# Side-chain swaps in a minibinder against general stress protein 26

The target is general stress protein 26 from Bacillaceae, and the sequence used may represent one domain of it.

Target sequence: MMSTDLKSKITAMFSDHHIGTLATIRRDRPYSRFMLFFHEELTLFCATNEHTHKIEDIKTNPHVHILLGMEGGSWSSPYVEIEAEASFENNNDYKQKFWNEKLSEWIKSPDDPNYLLLKLTPTTIRYFEKAGAAAEVWEG

The starting binder is a helical miniprotein of 64 residues: SEEDFAALNRYLATNSVAEIFALLVAVVEGDESKAGSPENKRMYRILRGDPAAKKEFLDRVLDV

Folding the sequences together gives this model.
């Protein structure tokens, strides 16, 4: 019903926007960076290098936050705020699926020993049709 | 080239995070129209033509 329509809006956001921010917690402080996101249904994935600070953050505290959308700086552009739990996807089929040649300068191939696939499982997604709009909330 | 690295350094020193984000989207998607402003479109074309400068840009703004 309403959640099905909202799920479609969120899925469209994930299909249309791949660059966003990931916030992690490090010693009780937030740290954020731009990352490249892919998705399967409402689950997000990032191909990452295991030798980065965000991996240590996530091993210590798996609660993360993601901001996607608002591309082009328009106040009328939709965006999503995502509360998620981070984990590591070890399935080789998923690692193959989400490796991308755009990443080849950092991760040489799907078999690169430094390649770690980050799995981001949303617990809450807040969809905003535009800046200032009331959130439409999906709960996992 | 040295000129392209100098242009990139000036760009990063003088542009807001919002402008840099738009350029990042354009470069990753290979779509100049996503760059938005004329300055960003000029920088996009520089980066498209200089793989070493493009790599430097991506290394500085995208976390993998």
């Amino acid at each position: 019903m309403m959640s099905t329509d909202l799920k479609s809006k969120i899925t469209a956001m994930f299909s249309d926007h791949h660059i966003g921010t990931l916030a992690t917690i490090r010693r009780d402080r937030p740290y954020s960076r731009f990352m490249l996101f892919f998705h399967e249904e409402l689950t997000l994935f990032c191909a990452t290098n295991e030798h980065t600070h965000k991996i240590e953050d996530i091993k210590t505290n798996p609660h993360v936050h993601i901001l996607l959308g608002m591309e082009g700086g328009s106040w009328s552009s939709p965006y999503v705020e995502i509360e998620a739990e981070a984990s590591f996807e070890n399935n080789n089929d998923y690692k193959q699926k989400f490796w991308n040649e755009k990443l080849s300068e950092w991760i040489k191939s799907p078999d690169d020993p430094n390649y770690l696939l980050l799995k981001l499982t949303p617990t809450t997604i807040r969809y905003f049709e535009k800046a200032g709009a009331a959130a439409e909330v999906w709960e996992g | 080239s040295e000129e392209d690295f100098a242009a990139l350094n000036r760009y990063l020193a003088t542009n807001s995070v919002a402008e840099i984000f738009a350029l990042l989207v354009a470069v990753v998607e290979g779509d100049e129209s996503k760059a938005g402003s004329p300055e960003n479109k000029r920088m996009y074309r520089i980066l498209r033509g200089d793989p070493a400068a493009k790599k430097e840009f991506l290394d500085r703004v995208l976390d993998v």

The site on the target spans strand residues Ile19, Arg33 to Leu36 and Ala47 to Asn49, helical residues Asp16, Lys54, Lys102, Leu103, Glu105 and Trp106, and loop residues Thr52, Gly69, Glu71 and Ile107. All structures and binding outcomes here come from computed models of the complex, not from measurement. Each round makes one or two swaps in the best design so far, called the parent.

## Helix 2 and the C-terminal tail

Round 1 pairs Phe21→Arg with Asp63→Glu. The binder's Phe21, in helix 2, rests against target Ile19, Phe34 and Glu71. Its Asp63, in the tail, forms salt bridges with target Arg33 and Lys54 and a backbone hydrogen bond with Phe34. The predicted effect is to leave binding about as it is, so the parent stays. Arg21 touches Phe34 and hydrogen-bonds to the target backbone at Gly69 and Met70, while Glu63 retains both salt bridges and the backbone bond. The swaps may each be neutral, or they may cancel.

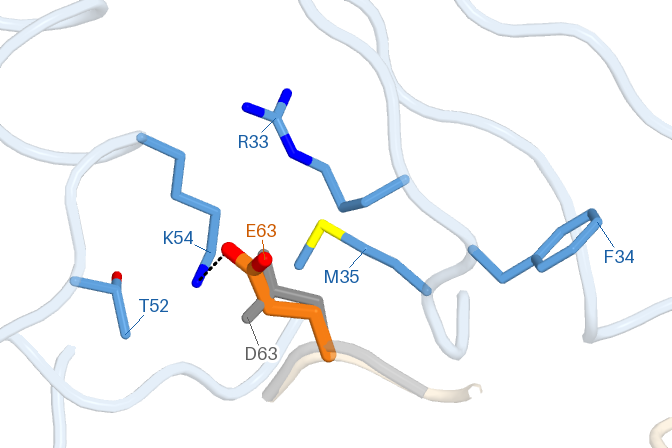
Asp63→Glu beside target Arg33, Phe34 and Lys54, with the old side chain gray, the new one orange and target residues blue. The close-ups each come from a single predicted structure, whose polar contacts are dashed; the description keeps to bonds found in a majority of the models.

Round 2 makes Phe21→Lys alone, replacing the same ring against target Ile19, Phe34 and Glu71. Predicted binding rises, and the variant becomes the parent. Lys21 lies against Phe34 and hydrogen-bonds to the backbone of target Gly69. Lysine probably suits this boundary because its hydrocarbon stem can cover a ring while its amine reaches a polar loop. Arginine makes similar contacts in round 1 without a gain, so either it fits less well or Glu63 offsets its benefit.

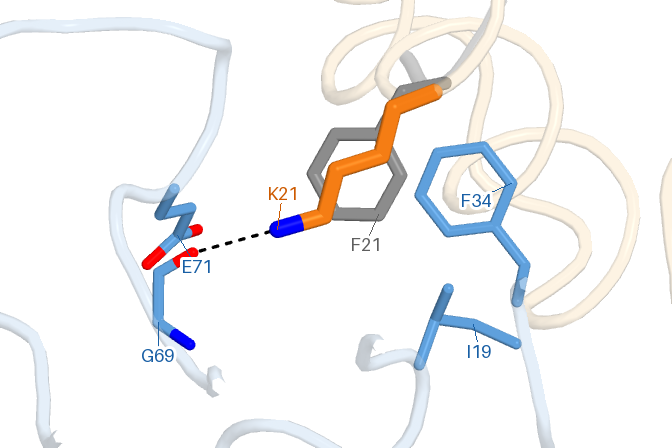
Phe21→Lys among target Ile19, Phe34, Gly69 and Glu71.

Round 3 makes Glu19→Ser at a binder helix 2 position with no stable target contact. The computed verdict is neutral, and the parent is kept. Serine makes no lasting contact either, which likely explains the result.

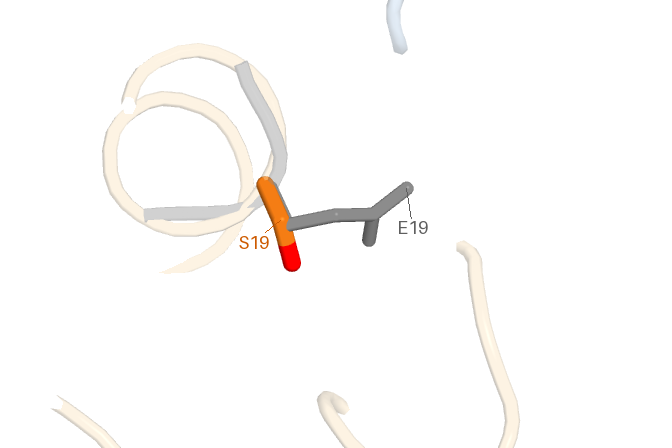
Glu19→Ser in the binder, with no target residue near enough to draw.

## Helix 4 and neighboring contacts

Round 4 combines Val17→Ala and Asp59→Lys. The binder's Val17, in helix 2, sits on target Phe34, and its Asp59, in helix 4, hydrogen-bonds to target Trp106. The variant outperforms the parent in modelled binding, and both swaps are carried forward. Ala17 and Lys59 only graze those partners, but binder Leu62 now reaches Trp106 and binder Val64 reaches target Thr48. The gain may come from a better-seated tail, although neither swap can be credited separately.

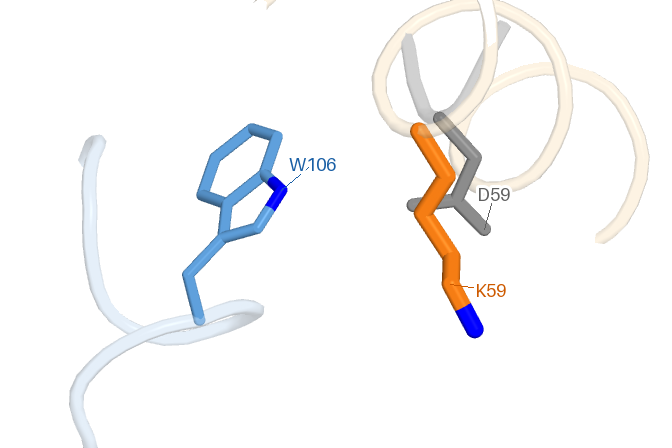
Asp59→Lys next to target Trp106.

Round 5 changes the tail with Asp63→Ala and Val64→Glu. Asp63 bridges target Arg33 and Lys54. Val64 nestles among target Thr48, Leu103, Trp106 and Ile107, its backbone bonded to Asn49 and Lys54. Against the parent, predicted binding is far weaker, and the pair is dropped. Both salt bridges and the valine's packing disappear, leaving backbone hydrogen bonds from Ala63 to Lys54 and from Glu64 to Arg33. Binder Lys55 also loses target Glu105. The likely cause is that the pair removes a well-matched charge and puts another where the target is largely nonpolar.

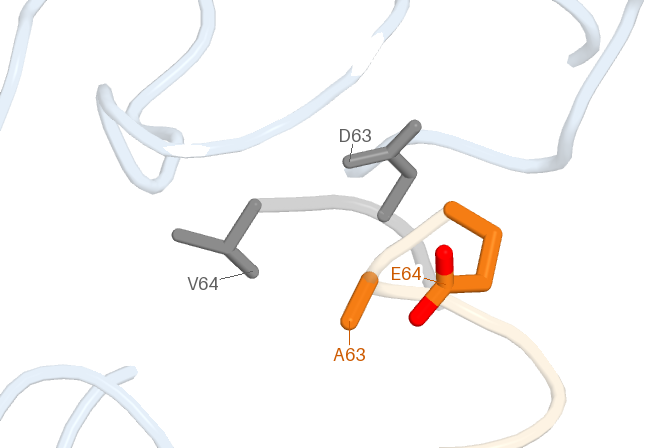
Val64→Glu and Asp63→Ala, with the old binder laid onto the new pose and no target residue near enough to draw.

Round 6 makes Lys59→Ile, where the lysine only brushes target Trp106. The swap is predicted to leave binding much as it is, and the parent stays. Ile59 does rest on the tryptophan, but added nonpolar contact from this position appears to count for little.

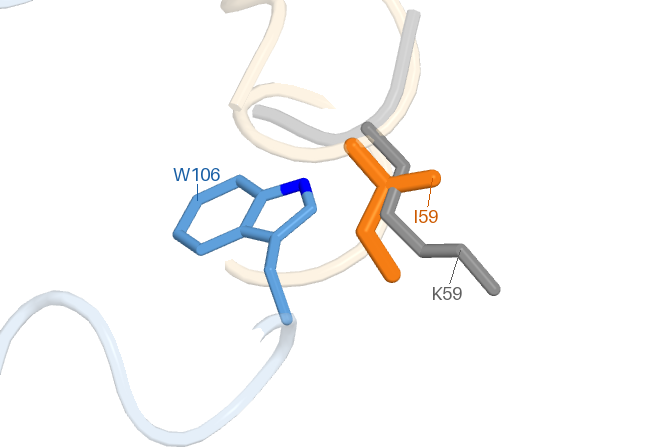
Lys59→Ile next to target Trp106.

## The end of helix 2

Round 7 combines Asn9→Asp and Val28→Asp. The binder's Asn9, in helix 1, has no stable target contact, while its Val28 touches target Ile19. With these swaps, predicted binding rises, and the variant becomes the parent. Asp28 keeps the Ile19 contact and adds a salt bridge to target Lys102, whereas Asp9 stays out of the interface. The new charge pair is the plausible source of the gain, though the swaps are not tested apart.

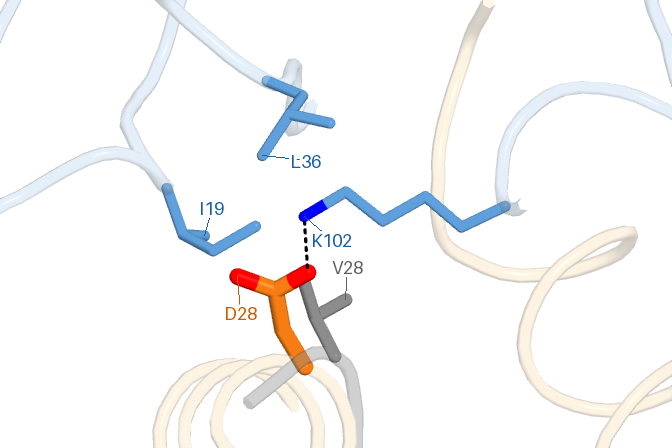
Val28→Asp with target Ile19, Leu36 and Lys102.

Round 8 makes Asp28→His and Glu29→His. Asp28 contacts target Ile19 and Lys102, and Glu29 lies at the edge of contact with target Asp16. The computed verdict is a loss, so the parent is retained. His28 hydrogen-bonds to target His18 and lies against His18, Ile19 and Leu36, while His29 only skims Asp16 and Glu71. The salt bridge to Lys102 is gone, which suggests that the added contacts do not make up for a complementary charge.

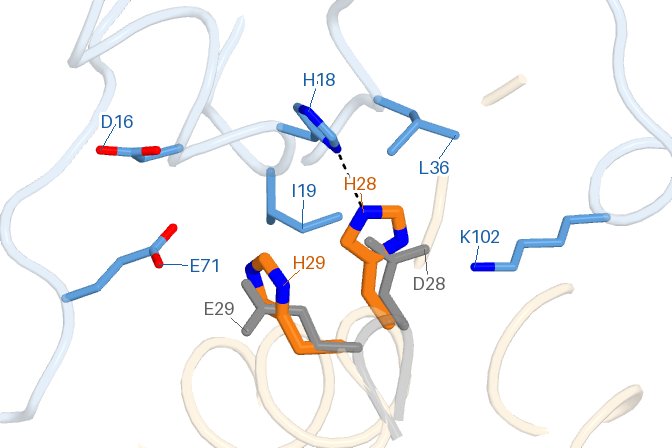
Asp28→His and Glu29→His with target Asp16, His18, Ile19, Leu36, Glu71 and Lys102.

## The pocket around the terminal residue

Round 9 pairs Val25→Ile with Val64→Leu. Val25 touches target Ile19, and Val64 occupies the pocket formed by target Thr48, Leu103, Trp106 and Ile107. The variant underperforms the parent by a wide margin in predicted binding and is discarded. Ile25 adds contact with target Glu71. Leu64 keeps its backbone hydrogen bonds and Trp106, but trades the other pocket residues for Met35. Leucine may be the wrong shape for the pocket, and extra bulk at position 25 may also contribute.

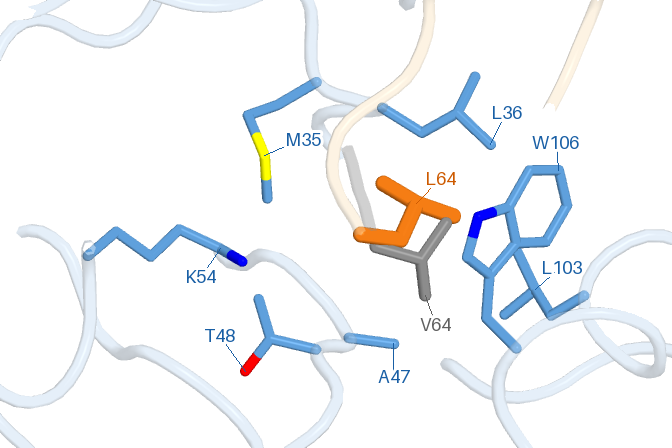
Val64→Leu among target Met35, Thr48, Lys54, Leu103 and Trp106.

Round 10 makes Leu58→Phe and Val64→Phe, replacing a helix 4 leucine that leans on target Trp106 and the valine in the pocket. Compared with the parent, modelled binding is far weaker, and neither swap is kept. Phe58 still meets Trp106. Phe64 touches target Leu103 and Trp106 but loses the packing against Thr48 and Ile107, and its backbone bonds to Thr48 in place of Asn49. Binder Leu62 also loses Trp106. The two rings probably crowd this region and shift the tail.

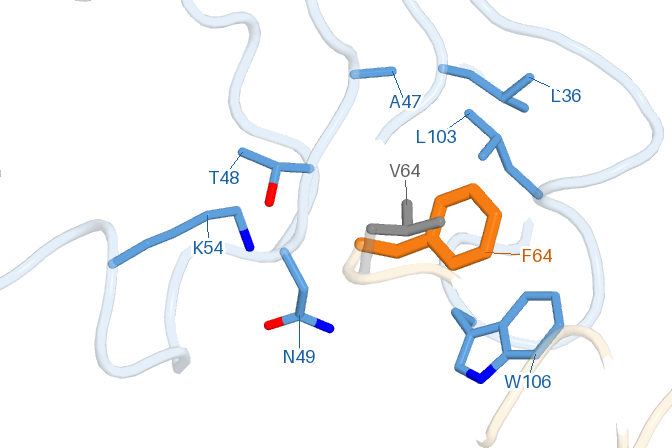
Val64→Phe among target Thr48, Asn49, Lys54, Leu103 and Trp106.

## The supporting helices and the rim

Round 11 makes Phe5→Leu in binder helix 1, which has no steady hold on the target at this position. The expected effect is to leave binding unchanged, and the parent stays. Leu5 also remains clear of the interface, the probable reason that the swap is tolerated.

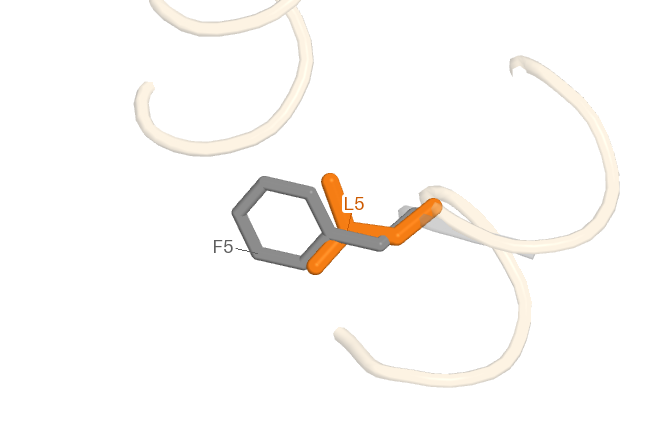
Phe5→Leu, with no target residue near enough to draw.

Round 12 combines Lys34→Arg and Lys59→Met. The binder's loop residue Lys34 forms a salt bridge with target Glu71, and its Lys59 lightly touches target Glu105 and Trp106. Predicted binding stays level, so the swaps are not adopted. Arg34 preserves the salt bridge, and Met59 settles against Trp106. Either positive side chain seems to serve at position 34, and packing from position 59 again brings no evident benefit.

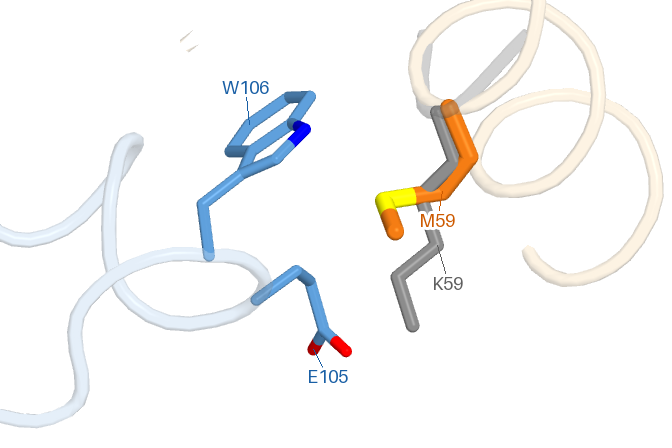
Lys59→Met beside target Glu105 and Trp106.

Round 13 makes Leu47→Phe in binder helix 3, where the leucine has no lasting target contact. The computed verdict is neutral, and the parent is kept. The larger ring gains no stable contact, presumably leaving the interface undisturbed.

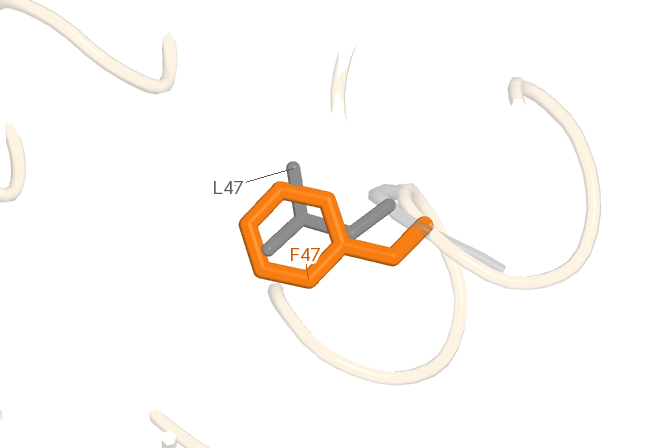
Leu47→Phe, with no target residue within drawing range.

## The nonpolar surface from target Ile19 to Trp106

Round 14 pairs Lys34→Leu with Val64→Ile, replacing the binder's salt-bridge partner for target Glu71 and its pocket valine. The variant underperforms the parent in predicted binding and is set aside. Leu34 touches Glu71 but cannot pair with its charge. Ile64 contacts target Leu36, Leu103 and Trp106, losing Thr48, Ile107 and the backbone bonds to Asn49 and Lys54. Even one extra carbon may unseat the terminal residue, although the missing salt bridge could also explain the loss.

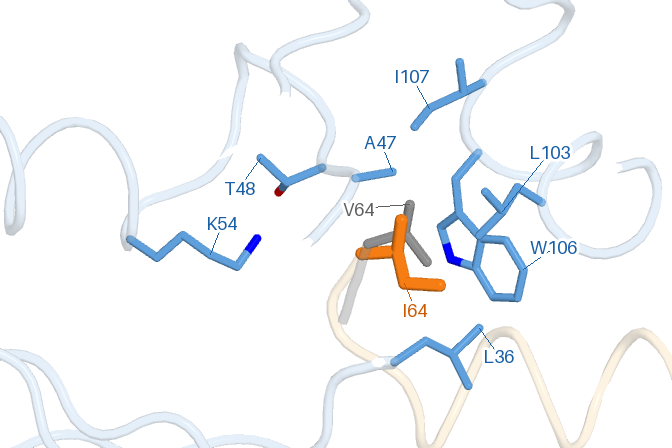
Val64→Ile among target Leu36, Thr48, Leu103, Trp106 and Ile107.

Round 15 makes Leu24→Ile and Val25→Leu in helix 2. Both original residues lie against target Ile19, and Leu24 also covers target Phe34. Relative to the parent, computed binding is far weaker, and the pair is rejected. The new side chains keep those partners, and Leu25 adds target Glu71. However, binder Asp28 leaves Ile19, and binder Val64 loses its backbone bonds to Asn49 and Lys54. Altered shapes on helix 2 may shift the whole binder enough to disturb the tail.

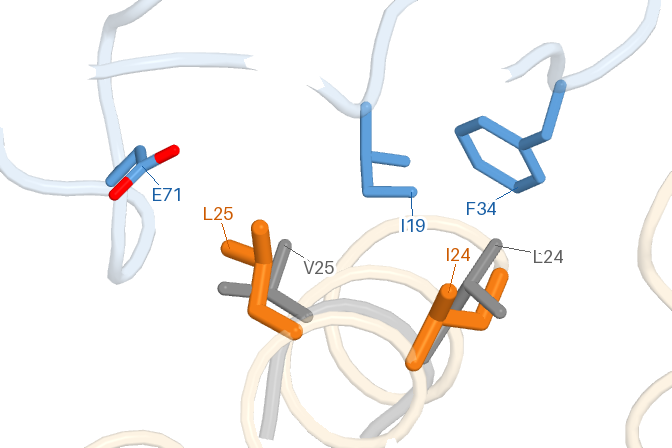
Leu24→Ile and Val25→Leu with target Ile19, Phe34 and Glu71.

Round 16 makes Leu58→Lys and Leu62→Gly. Both leucines contact target Trp106, and Leu62 also meets target Met35. The predicted effect is to weaken binding greatly, so the parent stays. The variant cannot be placed reliably on the target, and its contacts cannot be interpreted. On chemical grounds, it probably suffers from lost nonpolar cover over Trp106 and a more flexible tail.

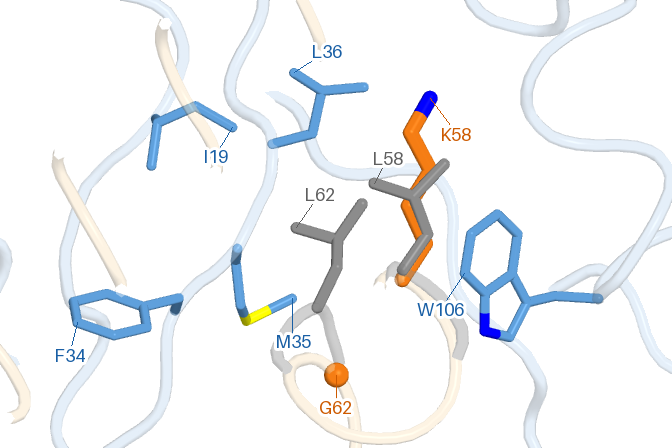
Leu62→Gly and Leu58→Lys, with the variant laid onto the earlier design's pose near target Ile19, Phe34, Met35, Leu36 and Trp106.

Round 17 combines Ala17→Arg and Leu62→Ile. Ala17 scarcely reaches target Phe34, while Leu62 sits against target Met35 and Trp106. Given these swaps, predicted binding drops, and the parent is retained. Arg17 now lies on Phe34, and Ile62 keeps both partners while adding target Leu36. These contacts do not explain the loss.

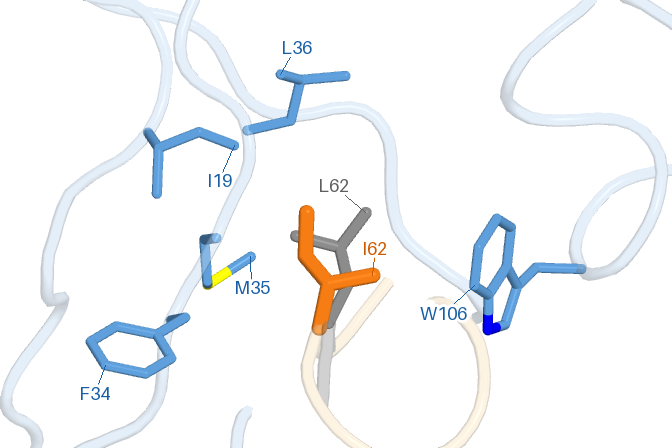
Leu62→Ile with target Phe34, Met35, Leu36 and Trp106.

## The whole interface

The best design overall is the one from round 7, carrying Asn9→Asp, Val17→Ala, Phe21→Lys, Val28→Asp and Asp59→Lys. Its predicted binding is far better than that of the starting design, and its interface is modelled with confidence.

Final sequence: SEEDFAALDRYLATNSAAEIKALLVAVDEGDESKAGSPENKRMYRILRGDPAAKKEFLKRVLDV

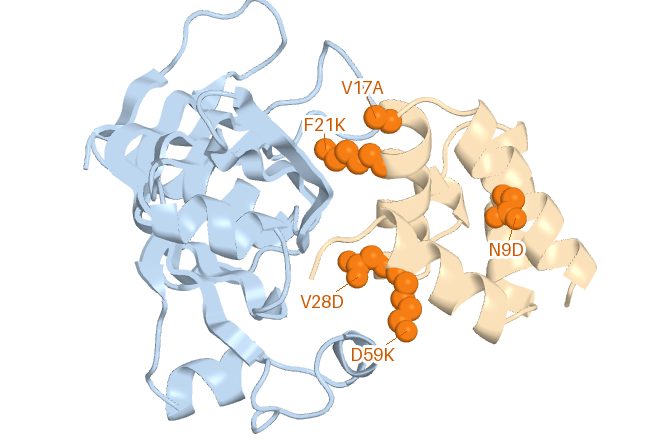
The final complex, with the target pale blue, the binder pale orange and the side chains that differ from the start as orange spheres.

The predictions favor a closely fitted nonpolar center bordered by complementary charges. On binder helix 2, Leu24 and Val25 cover target Ile19, with Leu24 also on Phe34. Lysine at position 21, the only swap to give a predicted gain by itself, links that patch to the backbone of target Gly69. Binder Leu58 and Leu62 cover target Trp106. At position 64 the models prefer valine, which fits among target Thr48, Leu103, Trp106 and Ile107 while its backbone bonds to Asn49 and Lys54.

Around this center, the favored binder has acidic residues at 28, facing target Lys102, and at 63, facing Arg33 and Lys54. It has basic residues at 34, facing target Glu71, and at 55, facing Glu105. Binder position 59 accepts lysine, isoleucine or methionine, and positions 5, 19 and 47 tolerate the swaps tried.

The predictions disfavor enlarging or charging the side chain at 64, reshaping the aliphatic residues at 24, 25, 58 and 62, and removing the bordering salt bridges. Each of these cautions rests on paired swaps, so the share of any one position is uncertain. Several variants gain contacts yet lose predicted affinity, which suggests that shape and charge matching matter more to this target than added bulk.